The target is the KH-like domain of GTPase Der from Thermoanaerobacter pseudethanolicus.

Target sequence: KRITTGLLNNVLNEAMLMFPPPADKGKPLKVYYTSQVGIKPPSFVVFVNEPELMHFSYLRFIENTLRQNFGFEGVPVVISTRKRG

Starting nanobody, numbered sequentially along the chain: EVQLVESGGGLVQPGGSLRLSCAASGRTSSINVMAWYRQAPGKGRELVAGILNDGRKIYADSVKGRFTISRDNAKNTLYLQMNSLRPEDTAVYYCAALLIFRYTPDDTEPRKSIYWGQGTLVTVSS

Predicted starting complex, target first:
């Protein structure tokens, strides 16, 4: 239910290396790291340079990656995006 | 462990077509996402096309309308149909796969999840 920060971030970093965020019309999204902040439901915060650059379709890719690697199929997963710089 | 072997590269005139194949073997049931990348001499590796983990297909803007990615799950093979080829498409094309591992609560160690093929050279020149 709770994923270690090291494993969580390695899994997500590998996925994002494979499919980087789209660089639509200017500044690219940079993802710094992700923290799990809850377990009922599984809840995550993705720390980025600019939350407004997080496209819904890319957030869905991150969500699917978490579900498929950590067994959250059919479970509500909460993901929020926060600015870190 | 997964092995990826690309084929179908070669020399082709501008306006021509090629079909690249990437045969996957080994632990293929774990393959979640597959993509084609390319690297021109002196440049970084760039995404050409991919099939995402929800089945959506994405393409680099430079190839939209000309390239088509597809996957035959029964053969564990990824394809890239390249039409209307241009000299700027000249590159080594790489197949890449992202694997899924079902981690348990006791797991703390990440497993290698990205695999690359050796590449196949595509040269577009008259």
């Amino acid at each position: 239910k709770r994923i270690t920060t090291g494993l969580l971030n390695n899994v997500l970093n590998e996925a994002m290396l494979m499919f980087p965020p789209p660089a639509d019309k200017g500044k690219p999204l940079k993802v710094y790291y992700t923290s799990q902040v809850g377990i009922k439901p599984p809840s995550f915060v993705v720390f980025v340079n600019e939350p407004e650059l997080m496209h819904f379709s890319y957030l869905r890719f991150i969500e699917n990656t978490l579900r498929q690697n950590f067994g959250f199929e059919g479970v509500p997963v909460v993901i929020s995006t926060r600015k870190r710089g | 462990e997964v092995q990826l072997v690309e084929s179908g590269g070669g020399l082709v005139q501008p306006g021509g077509s090629l079909r690249l194949s990437c045969a996957a073997s080994g632990r293929t049931s774990s393959i979640n996402v597959m993509a084609w990348y390319r690297q021109a001499p002196g440049k970084g590796r760039e995404l050409v096309a991919g099939i995402l983990n929800d089945g959506r297909k994405i393409y680099a803007d430079s190839v939209k309308g000309r390239f088509t990615i597809s996957r035959d799950n029964a053969k564990n093979t990824l394809y890239l149909q390249m039409n209307s080829l241009r000299p700027e498409d000249t590159a080594v094309y790489y197949c890449a796969a992202l694997l899924i591992f079902r981690y348990t609560p006791d797991d703390t160690e990440p497993r290698k999840s990205i695999y690359w093929g050796q590449g196949t050279l595509v040269t577009v020149s008259s």

All structures and binding effects here are computed rather than measured, so they may be mistaken.

What does D107→A, in the nanobody's CDR3, do to predicted binding?

Result: It is greatly reduced, and the starting design remains the reference. D107 only grazes target L7, yet with alanine the binder can no longer be placed reliably on the target. So slight a contact does not explain the loss; the aspartate may instead help hold CDR3 in shape.

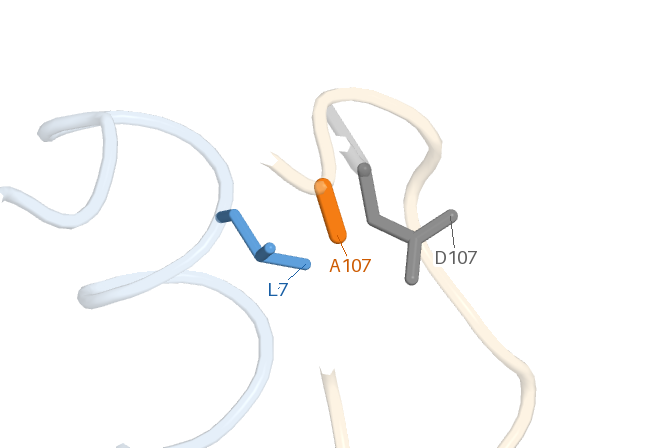
D107→A near target L7, with the old side chain in gray, the new one in orange and target residues in blue. Here and below, any dashes link polar atoms that lie close in one sampled model; the description keeps to bonds found in a majority of the models.

How does R102→Y, also in CDR3, compare with the reference?

Result: This mutant is a far poorer predicted binder. R102 forms a salt bridge with target E73, whereas the tyrosine mutant has no dependable modelled position. A neutral ring cannot replace arginine's positive charge, which suggests that the charge pair helps anchor the loop.

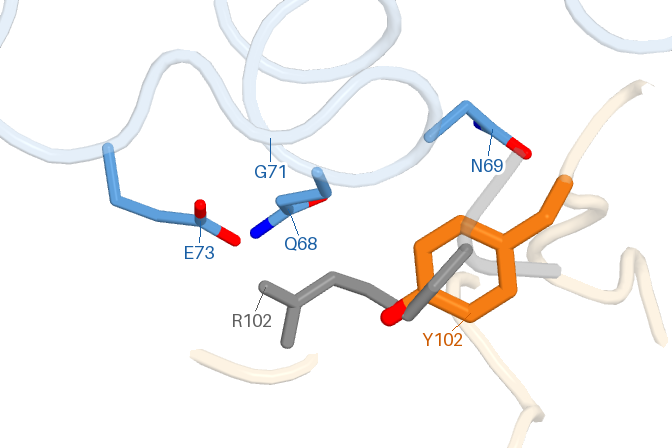
R102→Y overlaid on the reference pose, with target Q68, N69, G71 and E73.

What happens when P105→D puts an acidic side chain into CDR3?

Result: Predicted binding is essentially unchanged, and P105 stays. Both proline and aspartate make only glancing contact with target K1. Although aspartate can pair with lysine, no salt bridge appears here.

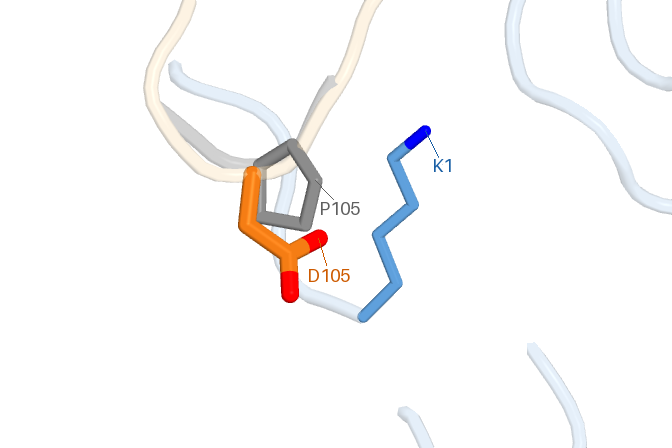
P105→D beside target K1.

How does the CDR3 mutation L98→W fare?

Result: Predicted affinity is much lower. L98 rests against the target's helical residues E14, A15 and M18. Tryptophan keeps A15 and M18, leaves E14 and reaches F61 and T65.

Elsewhere, binder Y37 gains contact with target M18, and binder R102 gains a hydrogen bond to the backbone of target Q68. However, binder V33 loses target M18, and binder Y37 and F101 lose their hydrogen bonds to target L17 and N69, respectively. The large ring probably displaces its neighbours.

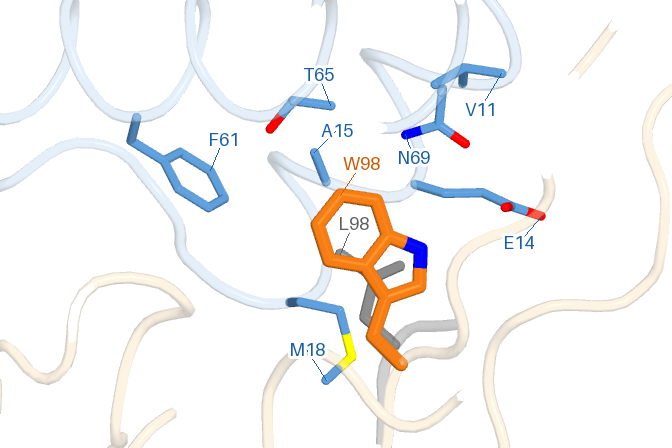
L98→W among target V11, E14, A15, M18, F61, T65 and N69.

What is the effect of I58→S in CDR2?

Result: Predicted binding is improved, and this mutant becomes the reference. Serine lies against target F19, as isoleucine does, while the binder's framework residue Y37 gains packing against target M18. A smaller side chain may let this face of the nanobody settle more comfortably around M18 and F19.

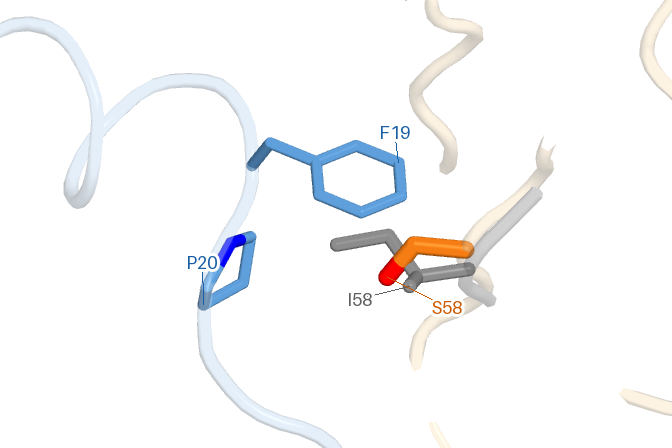
I58→S near target F19 and P20, with the earlier binder overlaid on the mutant's pose.

Does V33→I, which adds one carbon in CDR1, alter predicted affinity?

Result: Predicted affinity is about the same, so V33 is retained. Valine contacts target M18, F19 and F61, and isoleucine contacts A15, M18 and F61. Exchanging one hydrophobic neighbour for another appears to be an even trade.

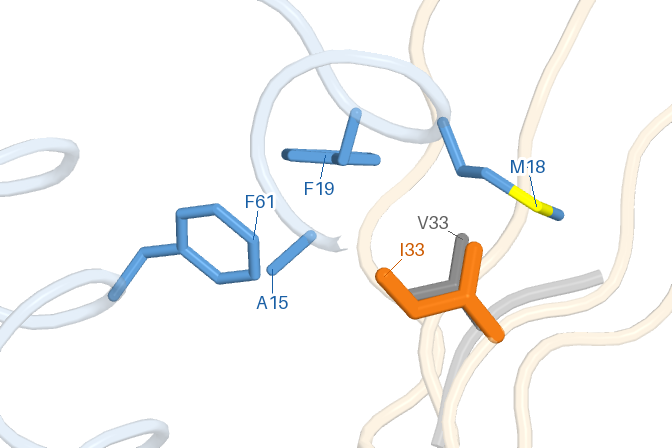
V33→I with target A15, M18, F19 and F61.

What follows from F101→D, which replaces a CDR3 ring with a negative charge?

Result: There is no clear predicted gain or loss, and the reference stands. Either residue hydrogen bonds to target N69 through its own backbone. That bond needs no particular side chain, which may be why such different chemistry is tolerated.

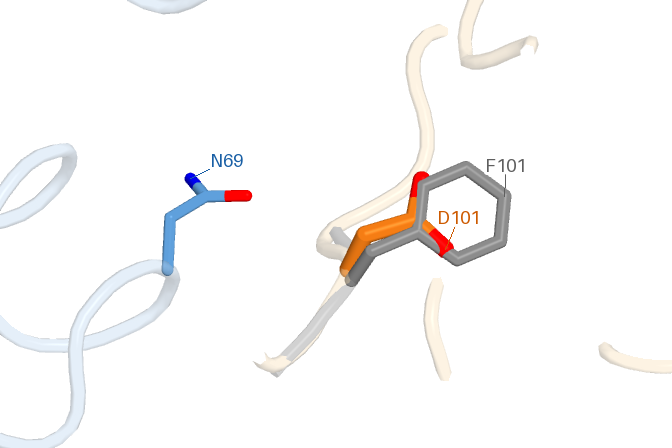
F101→D beside target N69.

How does the binder respond to P110→L, further along CDR3?

Result: Predicted binding stays level, and the mutation is not kept. Proline sits against target L7 and N10, while leucine meets N10, V11 and E14 on the same helix. Binder T108 also loses its packing against target T4, so the new contacts may simply offset the old.

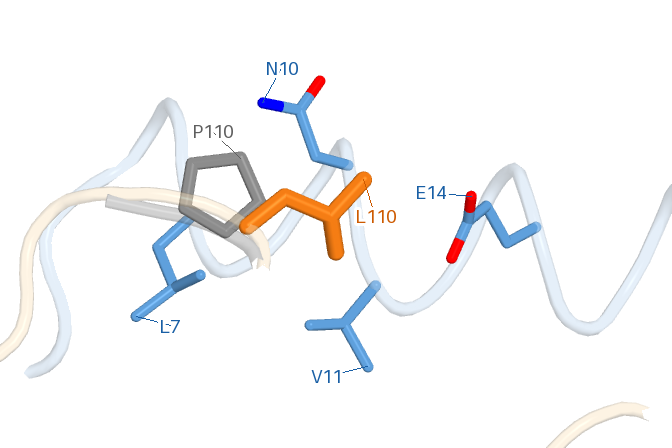
P110→L alongside target L7, N10, V11 and E14.

What does F101→V, a small branched side chain in CDR3, do?

Result: The mutant is a better predicted binder and becomes the reference, now carrying I58→S + F101→V. The backbone hydrogen bond to target N69 is present before and after, so the contacts do not explain the gain. One possibility is that valine, which favors an extended backbone, suits the local shape of the loop.

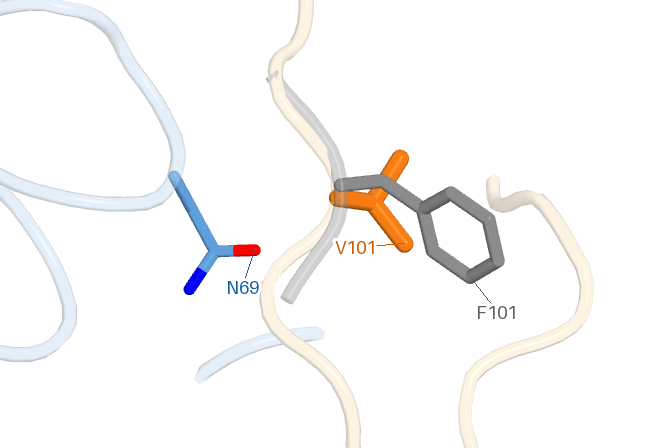
F101→V beside target N69.

What is expected of A35→Y in CDR1?

Result: It is expected to reduce affinity sharply. Both alanine and tyrosine contact target M18. With tyrosine, however, binder Y37 loses its hydrogen bond to the backbone of target L17, and binder R56 loses its packing against target S57. Since a methyl group already reaches M18, a ring probably crowds the site.

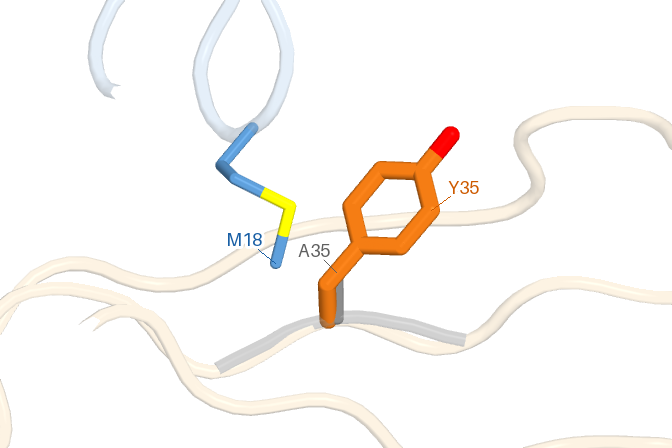
A35→Y next to target M18.

How does V33→I fare now that the reference has V101?

Result: Predicted binding is again about unchanged, and valine stays. Isoleucine trades target F19 for A15 while keeping M18 and F61. This time binder Y37 and A96 also lose their packing against target M18, and Y37 loses its bond to the target's L17 backbone. Losing that bond evidently need not bring a large penalty.

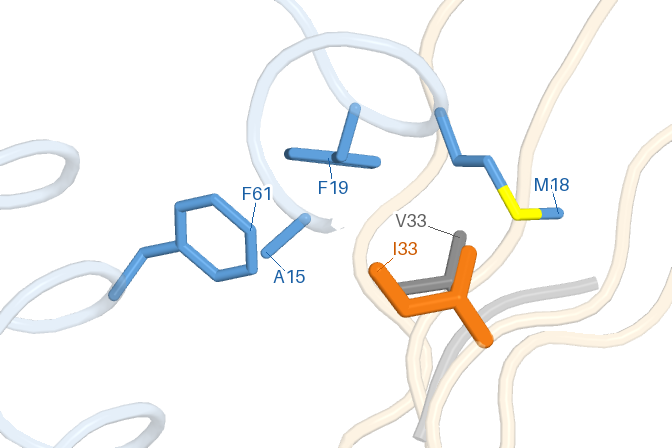
V33→I in the V101 background, with target A15, M18, F19 and F61.

And what about V33→A at the same CDR1 position?

Result: This is a predicted loss. Valine touches target M18, F19 and F61, but alanine only just reaches M18, and binder Y37 loses its packing against that methionine too. Together with the isoleucine mutants, this suggests that position 33 needs enough hydrophobic bulk to span the patch.

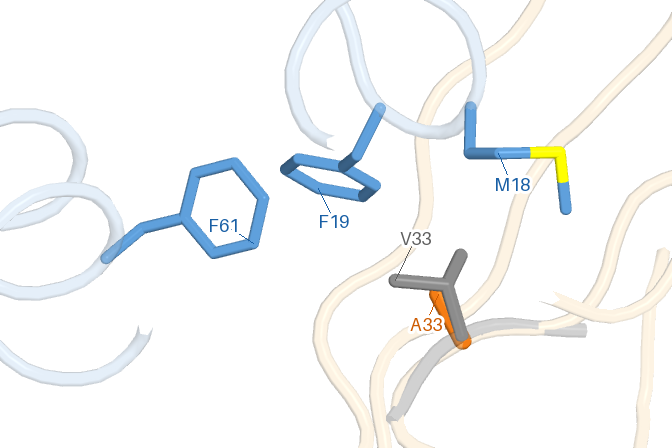
V33→A facing target M18, F19 and F61.

Does removing a CDR2 charge with K57→T make a difference?

Result: Predicted affinity hardly moves, and K57 is retained. Lysine and threonine each merely brush target F19, so the charge seems to contribute little at the interface.

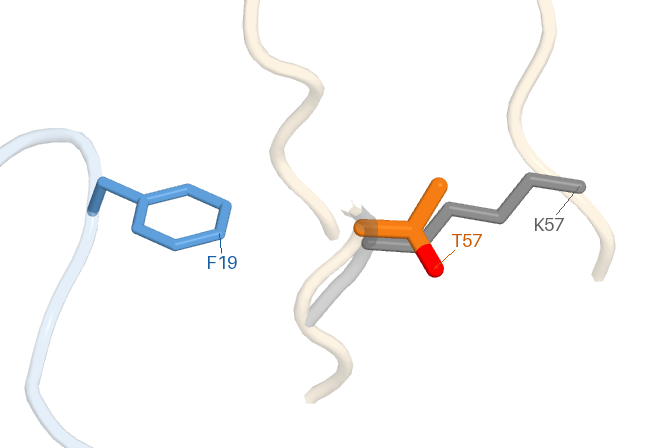
K57→T near target F19.

What comes of lengthening a polar CDR3 side chain with T108→Q?

Result: The mutant is a comparable predicted binder and is not carried forward. Threonine rests against target T4, whereas glutamine only skims T4 and L7. As with P110→L, giving up close contact with T4 appears to cost little.

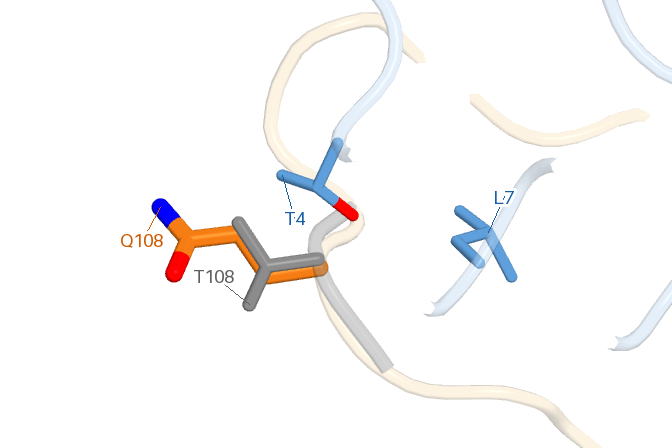
T108→Q near target T4 and L7.

How does I51→V, a shortening in CDR2, compare?

Result: Predicted binding is much the same, so I51 stays. Both side chains lie at the fringe of target F19. Binder A35 loses its contact with target M18, apparently without much consequence.

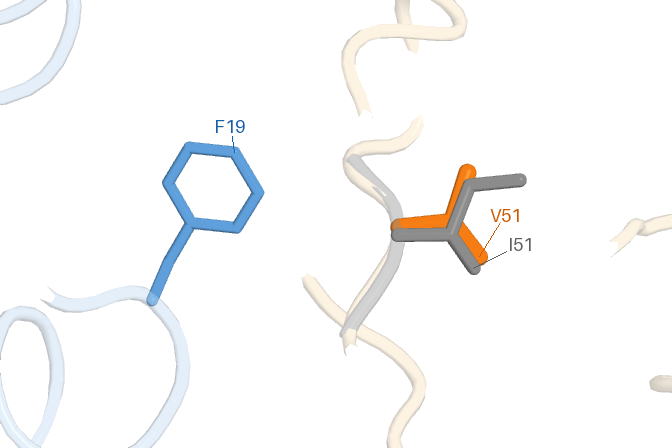
I51→V near target F19.

What happens when V101→S makes this CDR3 position small and polar?

Result: No appreciable change in affinity is predicted, and the reference keeps valine. The backbone hydrogen bond to target N69 persists, although binder R56 loses its packing against target S57 and binder S113 loses its hydrogen bond to target E14. Because serine does about as well as valine, branching alone is unlikely to explain valine's advantage over phenylalanine. Being small and uncharged may matter more.

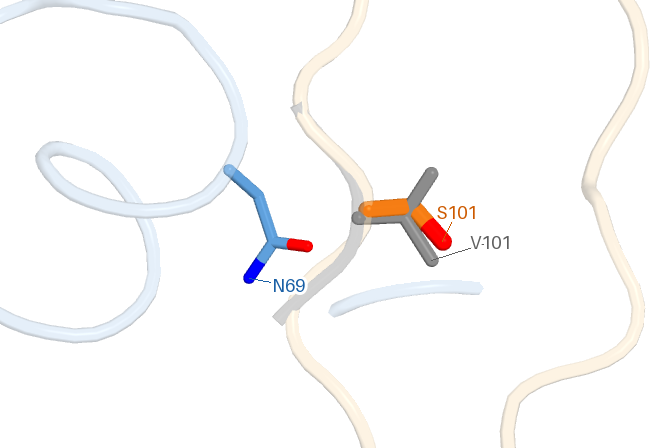
V101→S beside target N69.

What does introducing proline into CDR1 with N32→P do?

Result: Predicted binding is effectively unchanged, and N32 stays. Asparagine lightly touches target F61, T65 and Q68, and proline keeps only the faint contact with Q68. Binder V33 also loses target F19, and binder L98 loses target E14, shifts that the interface seems able to absorb.

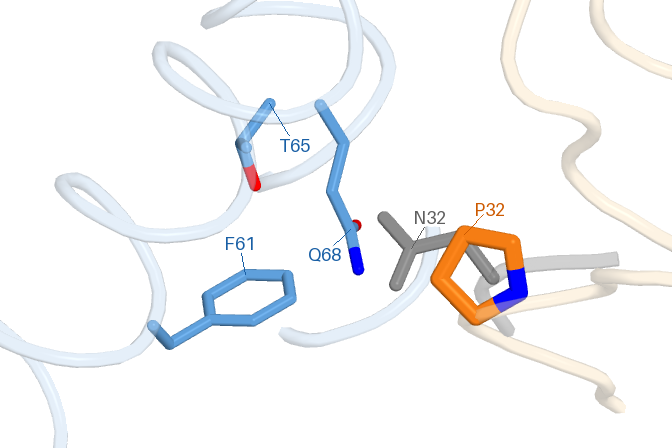
N32→P near target F61, T65 and Q68.

The best design overall carries I58→S + F101→V. It is a far better predicted binder than the starting nanobody, and its interface is modelled with confidence.

Final sequence: EVQLVESGGGLVQPGGSLRLSCAASGRTSSINVMAWYRQAPGKGRELVAGILNDGRKSYADSVKGRFTISRDNAKNTLYLQMNSLRPEDTAVYYCAALLIVRYTPDDTEPRKSIYWGQGTLVTVSS

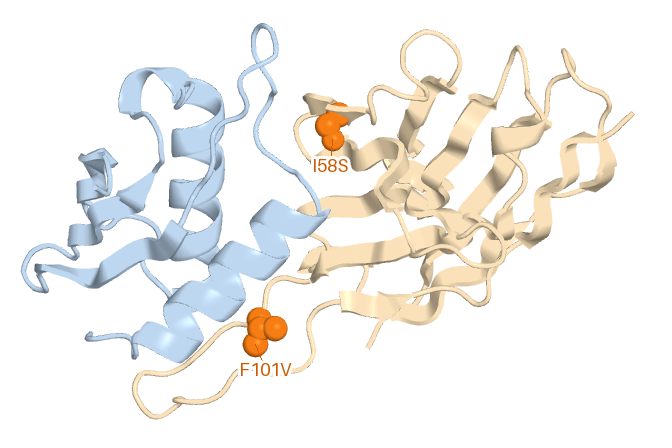
The whole final complex, with the target in pale blue, the binder in pale orange and the side chains of I58→S + F101→V as orange spheres.

For this target, the predictions favor a binder that fits closely around target M18, F19 and F61. Binder V33, A35, Y37, A96, L98 and I114 surround the methionine, while binder V33 and L52 meet both phenylalanines. Size appears to matter here: valine or isoleucine is preferred to alanine at binder position 33, alanine to tyrosine at 35, leucine to tryptophan at 98, and serine to isoleucine at 58.

They also favor a CDR3 that holds target N69 and E73. Binder positions 101 and 103 hydrogen bond to N69 through their backbones, with a small, uncharged side chain such as valine or serine suiting 101. Binder R102 supplies the positive charge for target E73. The binder's Y103 ring lies against target L7, V11 and F70, though no mutant tests it.

The changes to avoid, according to the predictions, are bulky rings at binder positions 35 and 98, trimming 33 to alanine, and removing the charged side chains of R102 or D107, even though D107 scarcely meets the target. Binder positions 32, 51, 57, 105, 108 and 110 each tolerate the replacement tried, with no predicted gain.